Editing a minibinder against ClpS

A valine sits just after a proline in a loop of ClpS, the ATP-dependent Clp protease adapter protein from Actinomycetes. That loop and several tyrosines on nearby helices make up most of the site facing our 94-residue helical minibinder.

Target sequence: MLERAATPPVWSCVVWNDPVNLMTYVSYVFRSYFGFTRERADELMLRVHEDGRAVVATGIREEIERHVLAMHGYGLWATLERVDA

Starting binder: SELERKVARLTREARRIARDPGSPEYRQARAALEALLARAAKFAGSPEEAREIARQILERRLRIDIRLLARTPEGDQEPVKENIRQVIVMLLLL

A model of the two together, with the target as the first chain:
Amino acid sequence: MLERAATPPVWSCVVWNDPVNLMTYVSYVFRSYFGFTRERADELMLRVHEDGRAVVATGIREEIERHVLAMHGYGLWATLERVDA
Amino acid sequence: SELERKVARLTREARRIARDPGSPEYRQARAALEALLARAAKFAGSPEEAREIARQILERRLRIDIRLLARTPEGDQEPVKENIRQVIVMLLLL
């Protein structure tokens, strides 16, 4: 009987609202770094602005750590969160 | 250097904005500064400490944005420049 490998934990890159950054800049970063369409980038930017935060990427820990560091390099507030579901 | 000239231009533009309270850029920067100070006040023991926290955040941010400008292709620089101008206006109004 072949056992399946356990599913690795999923992590989120969370970008937080930041009073310093213009909304157009946030959308630019999402398009430039993640390659999102304008529509998707603007949707995520609005979530950041209106809800205070948005999940912009999910994946394995090492990948999301790289995304969080990249967001810090753009001057955005970002954190790593483990996804339980 | 070209980077120094760009930053000098952005600084002159920010000074002009800071002297023009009727402009949309001034109002946006004032609102952003008020929001930053309100957030800083949650961690500060005094209004003076809140202003110092905000100054440190803005100064660090200016350094990050200038480095980003230097490595951003010319055709993509405008969003970065807009952000730099706003940060400088916020520092001038602080």
């Amino acid at each position: 009987m072949l056992e399946r490998a356990a599913t690795p934990p999923v992590w989120s890159c969370v970008v937080w609202n930041d009073p310093v950054n213009l909304m157009t800049y946030v959308s630019y970063v999402f398009r430039s770094y993640f390659g999102f369409t304008r529509e998707r980038a603007d949707e995520l930017m609005l979530r950041v602005h209106e809800d205070g935060r948005a999940v912009v990427a999910t994946g394995i820990r090492e990948e999301i750590e790289r995304h969080v560091l990249a967001m810090h390099g753009y001057g955005l507030w970002a954190t790593l969160e483990r996804v339980d579901a | 250097s070209e980077l120094e000239r760009k930053v000098a231009r952005l600084t002159r533009e920010a000074r002009r904005i800071a002297r023009d309270p009727g402009s949309p850029e001034y109002r946006q920067a004032r609102a952003a500064l008020e929001a930053l100070l309100a957030r800083a006040a949650k961690f500060a023991g005094s209004p003076e400490e809140a202003r110092e926290i905000a100054r440190q955040i803005l100064e660090r941010r200016l350094r990050i944005d200038i480095r980003l400008l230097a490595r951003t292709p010319e055709g993509d620089q405008e969003p970065v420049k807009e952000n730099i101008r706003q940060v400088i206006v916020m520092l001038l109004l602080l």

All structures and binding effects here are computed, not measured, and reflect a structure prediction model's assessment of the interface. Each step edits the best design so far and is compared with it. Residues belong to the binder unless marked as the target's.

Step 1. Q86 hydrogen-bonds to the backbone of target V20 and rests against target L22. What does Q to N at position 86 do?

Prediction: The edit is beneficial and is kept. The shorter amide retains the L22 contact but loses the hydrogen bond, and N83 loses its bond to target N21. These contacts do not explain the gain.

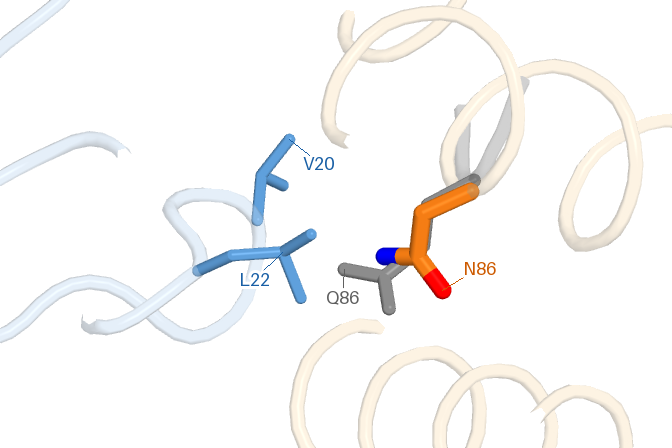
Q to N at position 86 near target V20 and L22, with the old side chain gray, the new one orange and target residues blue. Throughout, dashed lines are the polar contacts of just the one model drawn; the text goes by what most predictions agree on, which may be fewer bonds.

Step 2. N83 hydrogen-bonds to the backbone of target L22 and touches target Y25. How does N to M at position 83 fare?

Prediction: Methionine is beneficial and carries forward. It lies against target V20, N21, L22 and Y25, so broader packing may outweigh the lost hydrogen bond.

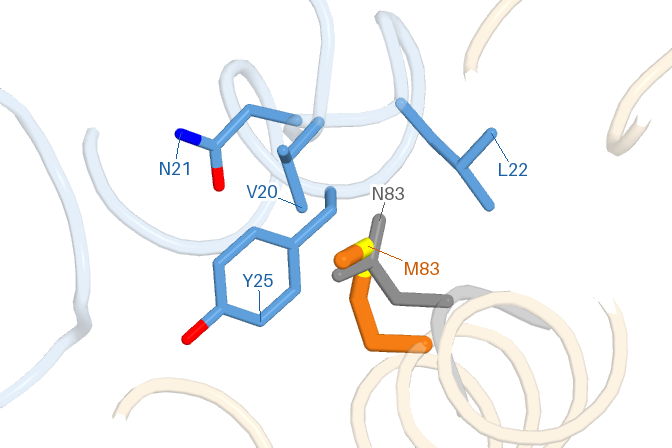
N to M at position 83, with target V20, N21, L22 and Y25.

Step 3. L68 contacts target Y25 and Y74, while V87 grazes target V20. What about L to V at position 68 with V to I at position 87?

Prediction: The pair is beneficial, and both stay. V68 keeps only the Y74 contact, I87 still grazes target V20, and I64 now meets target Y74. Packing around that ring may improve, though neither edit can be credited alone.

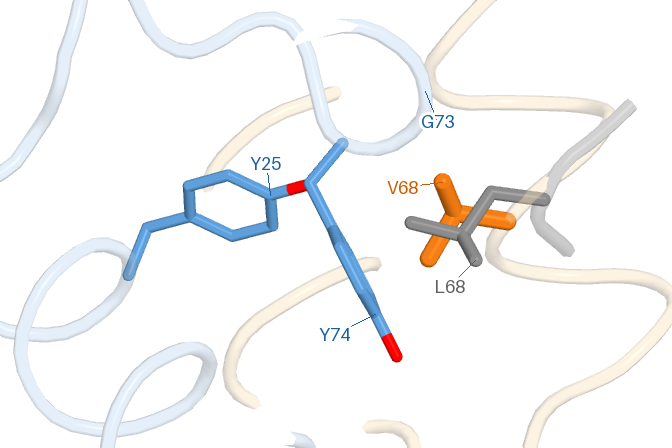
L to V at position 68, with target Y25, G73 and Y74.

Step 4. V68 touches target Y74, and M83 spans the target's loop and Y25. What follows from V to I at position 68 plus M to N at position 83?

Prediction: Together they are deleterious and are dropped. I68 still touches target Y74, while N83 bonds to target N21 and the L22 backbone and keeps the Y25 contact. Losing methionine's packing may be costly in this setting, but the larger isoleucine could also be responsible.

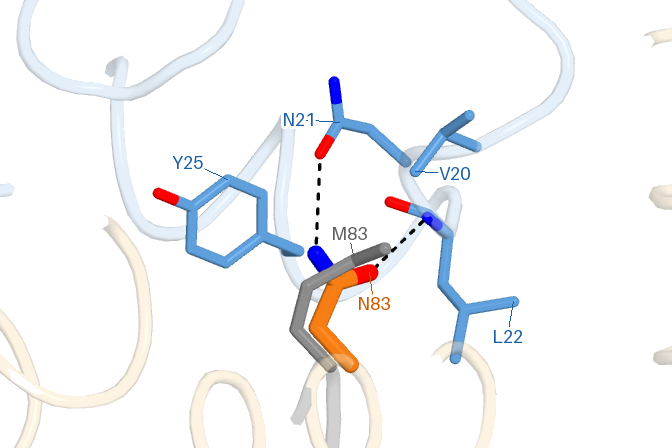
M to N at position 83, with target V20, N21, L22 and Y25.

Step 5. A32 only brushes target P19. Does A to V at position 32 matter?

Prediction: It is neutral, so alanine stays. Valine skims target P19, V20 and L22, probably too lightly to count.

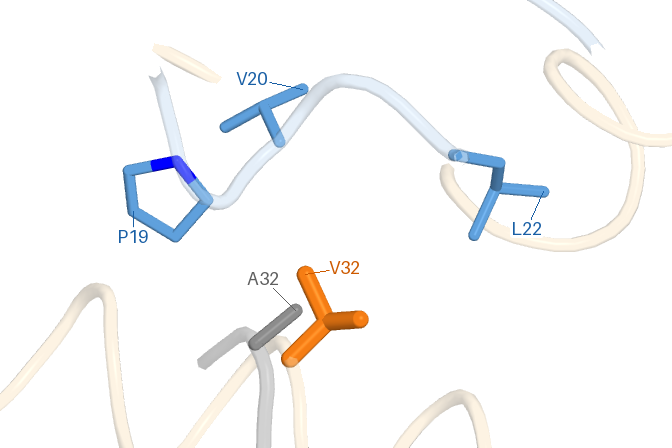
A to V at position 32, with target P19, V20 and L22.

Step 6. M83 contacts target V20, N21, L22 and Y25. How does M to L at position 83 compare?

Prediction: The swap is neutral, and methionine remains. Leucine reaches only target L22 and Y25, but I87 settles against target V20, perhaps compensating.

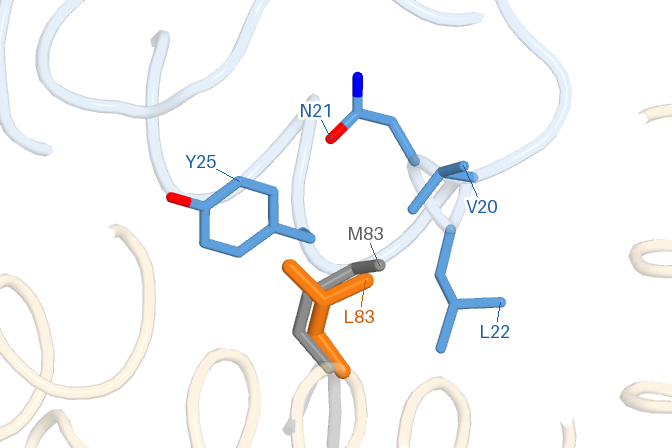
M to L at position 83, with target V20, N21, L22 and Y25.

Step 7. R61 touches target V20 and G75 and hydrogen-bonds to target N21 and the G75 backbone. M83 still spans the target's loop and Y25. What comes of R to A at position 61 with M to N at position 83?

Prediction: This combination is beneficial and becomes the best design so far. A61 just grazes target V20, while N83 bonds to target N21 and the L22 backbone and touches target Y25. L36, V80 and I87 gain contacts with target P19, Y25 and V20, respectively.

The N83 designs fare worse than their M83 counterparts in steps 2 and 4, where R61 is present. Removing the long arginine may let asparagine and its neighbours fit the loop better, although no variant isolates that edit.

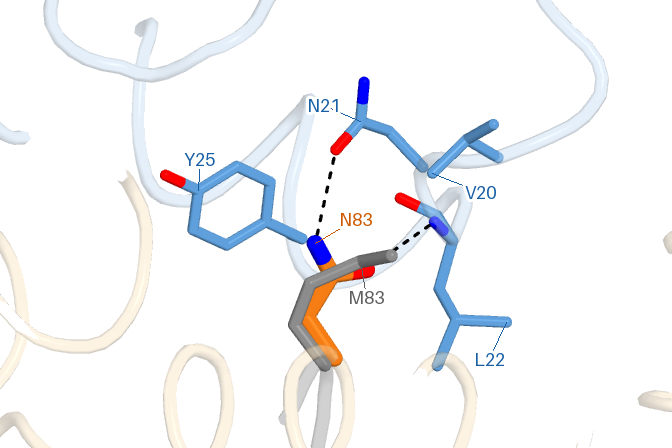
M to N at position 83, with target V20, N21, L22 and Y25.

Step 8. D65 lightly touches target Y25 and Y74. What does D to L at position 65 do?

Prediction: The effect is neutral, so aspartate stays. Leucine rests on target Y25 and D76 meets target Y28, yet the added contacts bring no evident advantage.

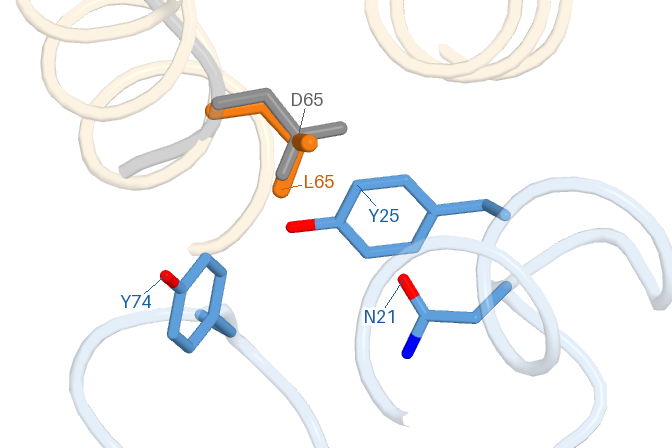
D to L at position 65, with target N21, Y25 and Y74.

Step 9. V80 lies against target Y25 and Y28, and N83 hydrogen-bonds to the target's loop. What happens with V to F at position 80 and N to Y at position 83?

Prediction: The pair is strongly deleterious and is discarded. The binder can no longer be placed reliably, so its contacts are unknown. Two bulky rings may crowd the space around target Y25.

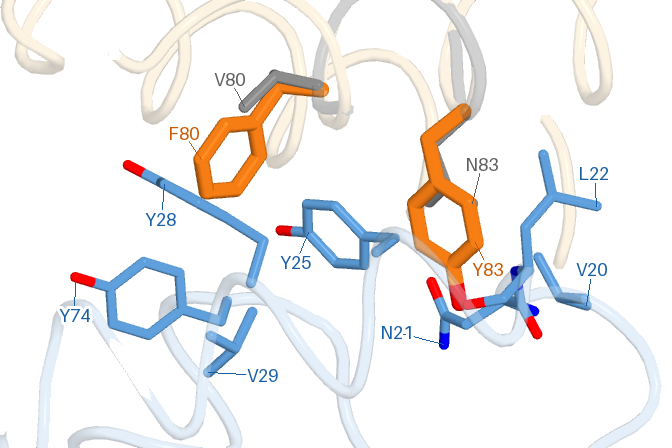
V to F at position 80 and N to Y at position 83, overlaid on the earlier pose, with target V20, N21, L22, Y25 and Y28.

Step 10. I87 sits against target V20. How does I to V at position 87 fare?

Prediction: This edit is neutral and is not kept. Valine only grazes target V20, while D76 gains a contact with target Y28. Either branched side chain seems adequate here.

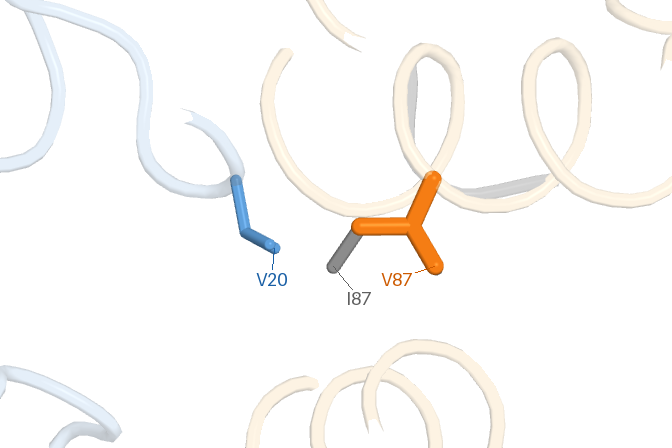
I to V at position 87, with target V20.

Step 11. P79 rests on target Y28. What about P to I at position 79?

Prediction: The result is neutral, leaving proline in place. I79 touches target Y25 and Y28, and D76 also meets that Y28, but V80 loses it and E82 loses a hydrogen bond to target T24. Gains and losses may cancel.

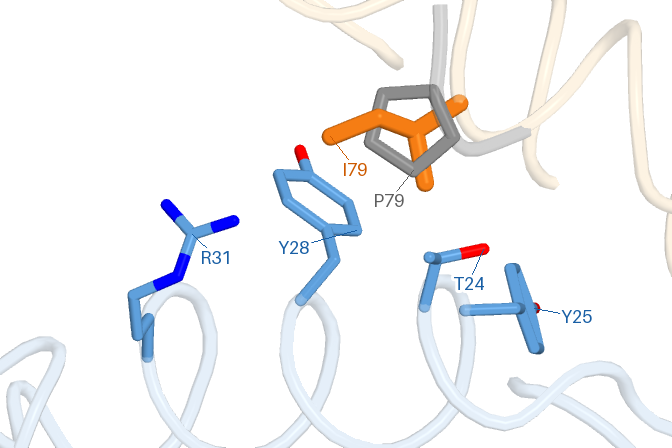
P to I at position 79, with target T24, Y25, Y28 and R31.

Step 12. A61 brushes target V20, and D65 brushes target Y25 and Y74. What do A to S at position 61 and D to A at position 65 do?

Prediction: They are neutral together, and neither is kept. S61 still skims target V20, and A65 has no lasting target contact. Such light contacts probably contribute little.

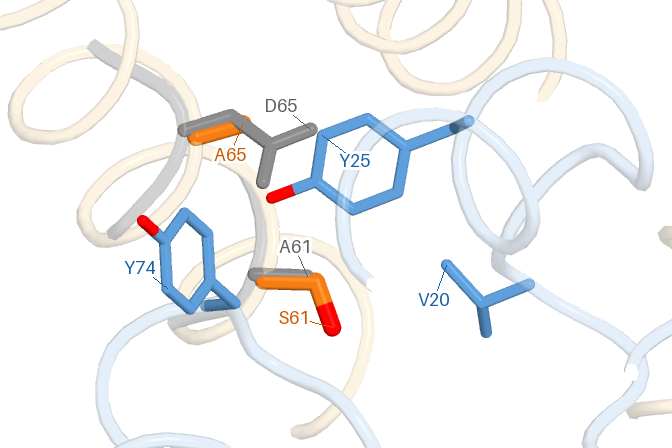
A to S at position 61 and D to A at position 65, with target V20, Y25 and Y74.

Step 13. N83 bonds to target N21 and L22, while I87 contacts target V20. What follows from N to G at position 83 with I to N at position 87?

Prediction: The effect is strongly deleterious, and both are rejected. No dependable bound arrangement emerges. Glycine removes the bonding side chain and may loosen the helix, while asparagine puts a polar group by the target's valine. Either could contribute.

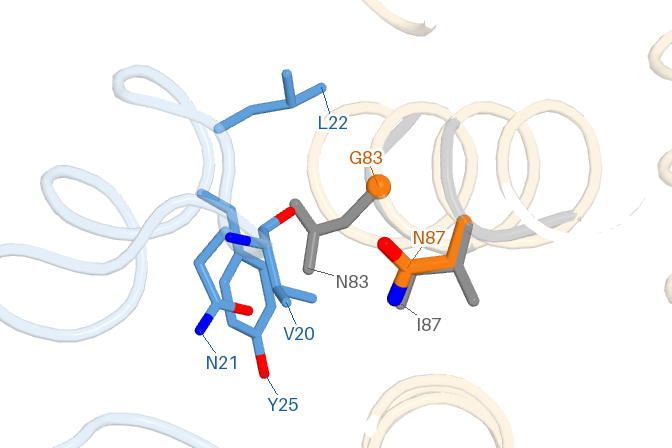
N to G at position 83 and I to N at position 87, overlaid on the earlier pose, with target V20, N21, L22 and Y25.

Step 14. A35 grazes target P19, while R39 leans on that proline and hydrogen-bonds to the backbone of target N17. How do A to L at position 35 and R to K at position 39 fare?

Prediction: The pair is neutral and is set aside. L35 still only grazes target P19. K39 trades arginine's contacts for packing against target W77, possibly an even exchange.

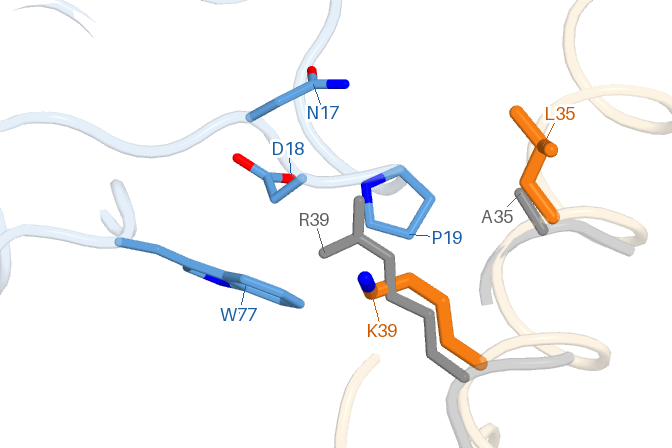
A to L at position 35 and R to K at position 39, with target N17, D18, P19 and W77.

Step 15. R19 has no regular target partner, and N86 touches target L22. What about R to A at position 19 with N to F at position 86?

Prediction: These edits are neutral and are not adopted. A19 stays out of contact. F86 covers target V20 and L22, but Q28 loses its contact with that leucine, perhaps offsetting the gain.

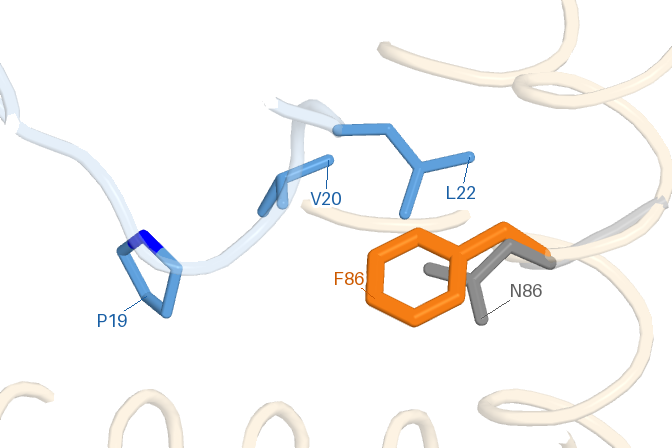
N to F at position 86, with target P19, V20 and L22.

Step 16. Neither F43 nor Q77 consistently touches the target. What do F to Y at position 43 and Q to E at position 77 do?

Prediction: The outcome is neutral, and neither is retained. Both new side chains also lack lasting target contacts, which likely explains it.

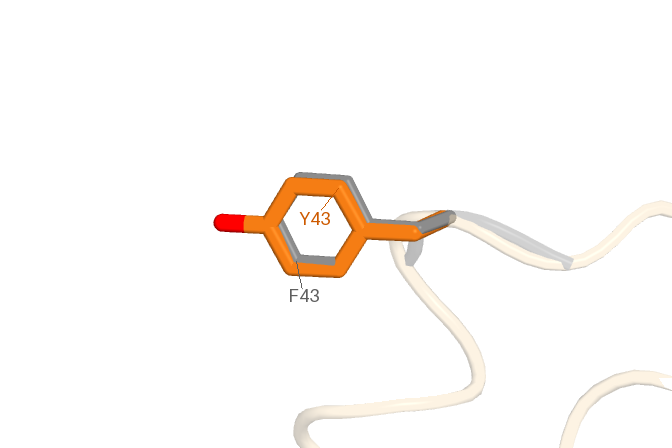
F to Y at position 43, with no target residue close enough to show.

The best design overall comes from step 7 and is predicted to be far better than the start, with a confidently modelled interface. It carries R to A at position 61, L to V at position 68, Q to N at position 86 and V to I at position 87.

Final binder: SELERKVARLTREARRIARDPGSPEYRQARAALEALLARAAKFAGSPEEAREIARQILERALRIDIRVLARTPEGDQEPVKENIRNIIVMLLLL

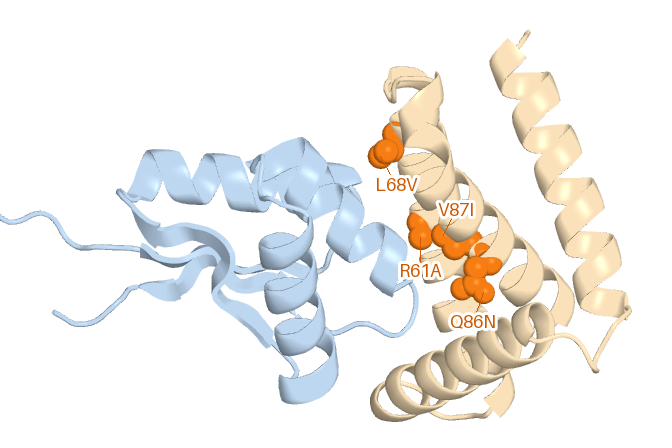
The final complex, with the target pale blue, the binder pale orange and side chains that differ from the start as orange spheres.

The predictions favor a binder that surrounds target V20 with nonpolar side chains, here L36, L58, I87 and M90. Modest nonpolar residues also meet the tyrosines: I64 and V68 at target Y74, P79 at target Y28, and V80 at target Y25 and Y28. Q28 and N86 flank target L22, with asparagine preferred to glutamine at position 86. R39 and E82 add hydrogen bonds, though each bond can be traded for other contacts.

At position 83, the predictions favor a side chain that engages the target's loop: methionine or leucine for packing when R61 is present, or, best of those tried, a hydrogen-bonding asparagine paired with a small residue at position 61. They disfavor bulky aromatics at positions 80 and 83 together, and glycine at position 83 combined with a polar residue at position 87.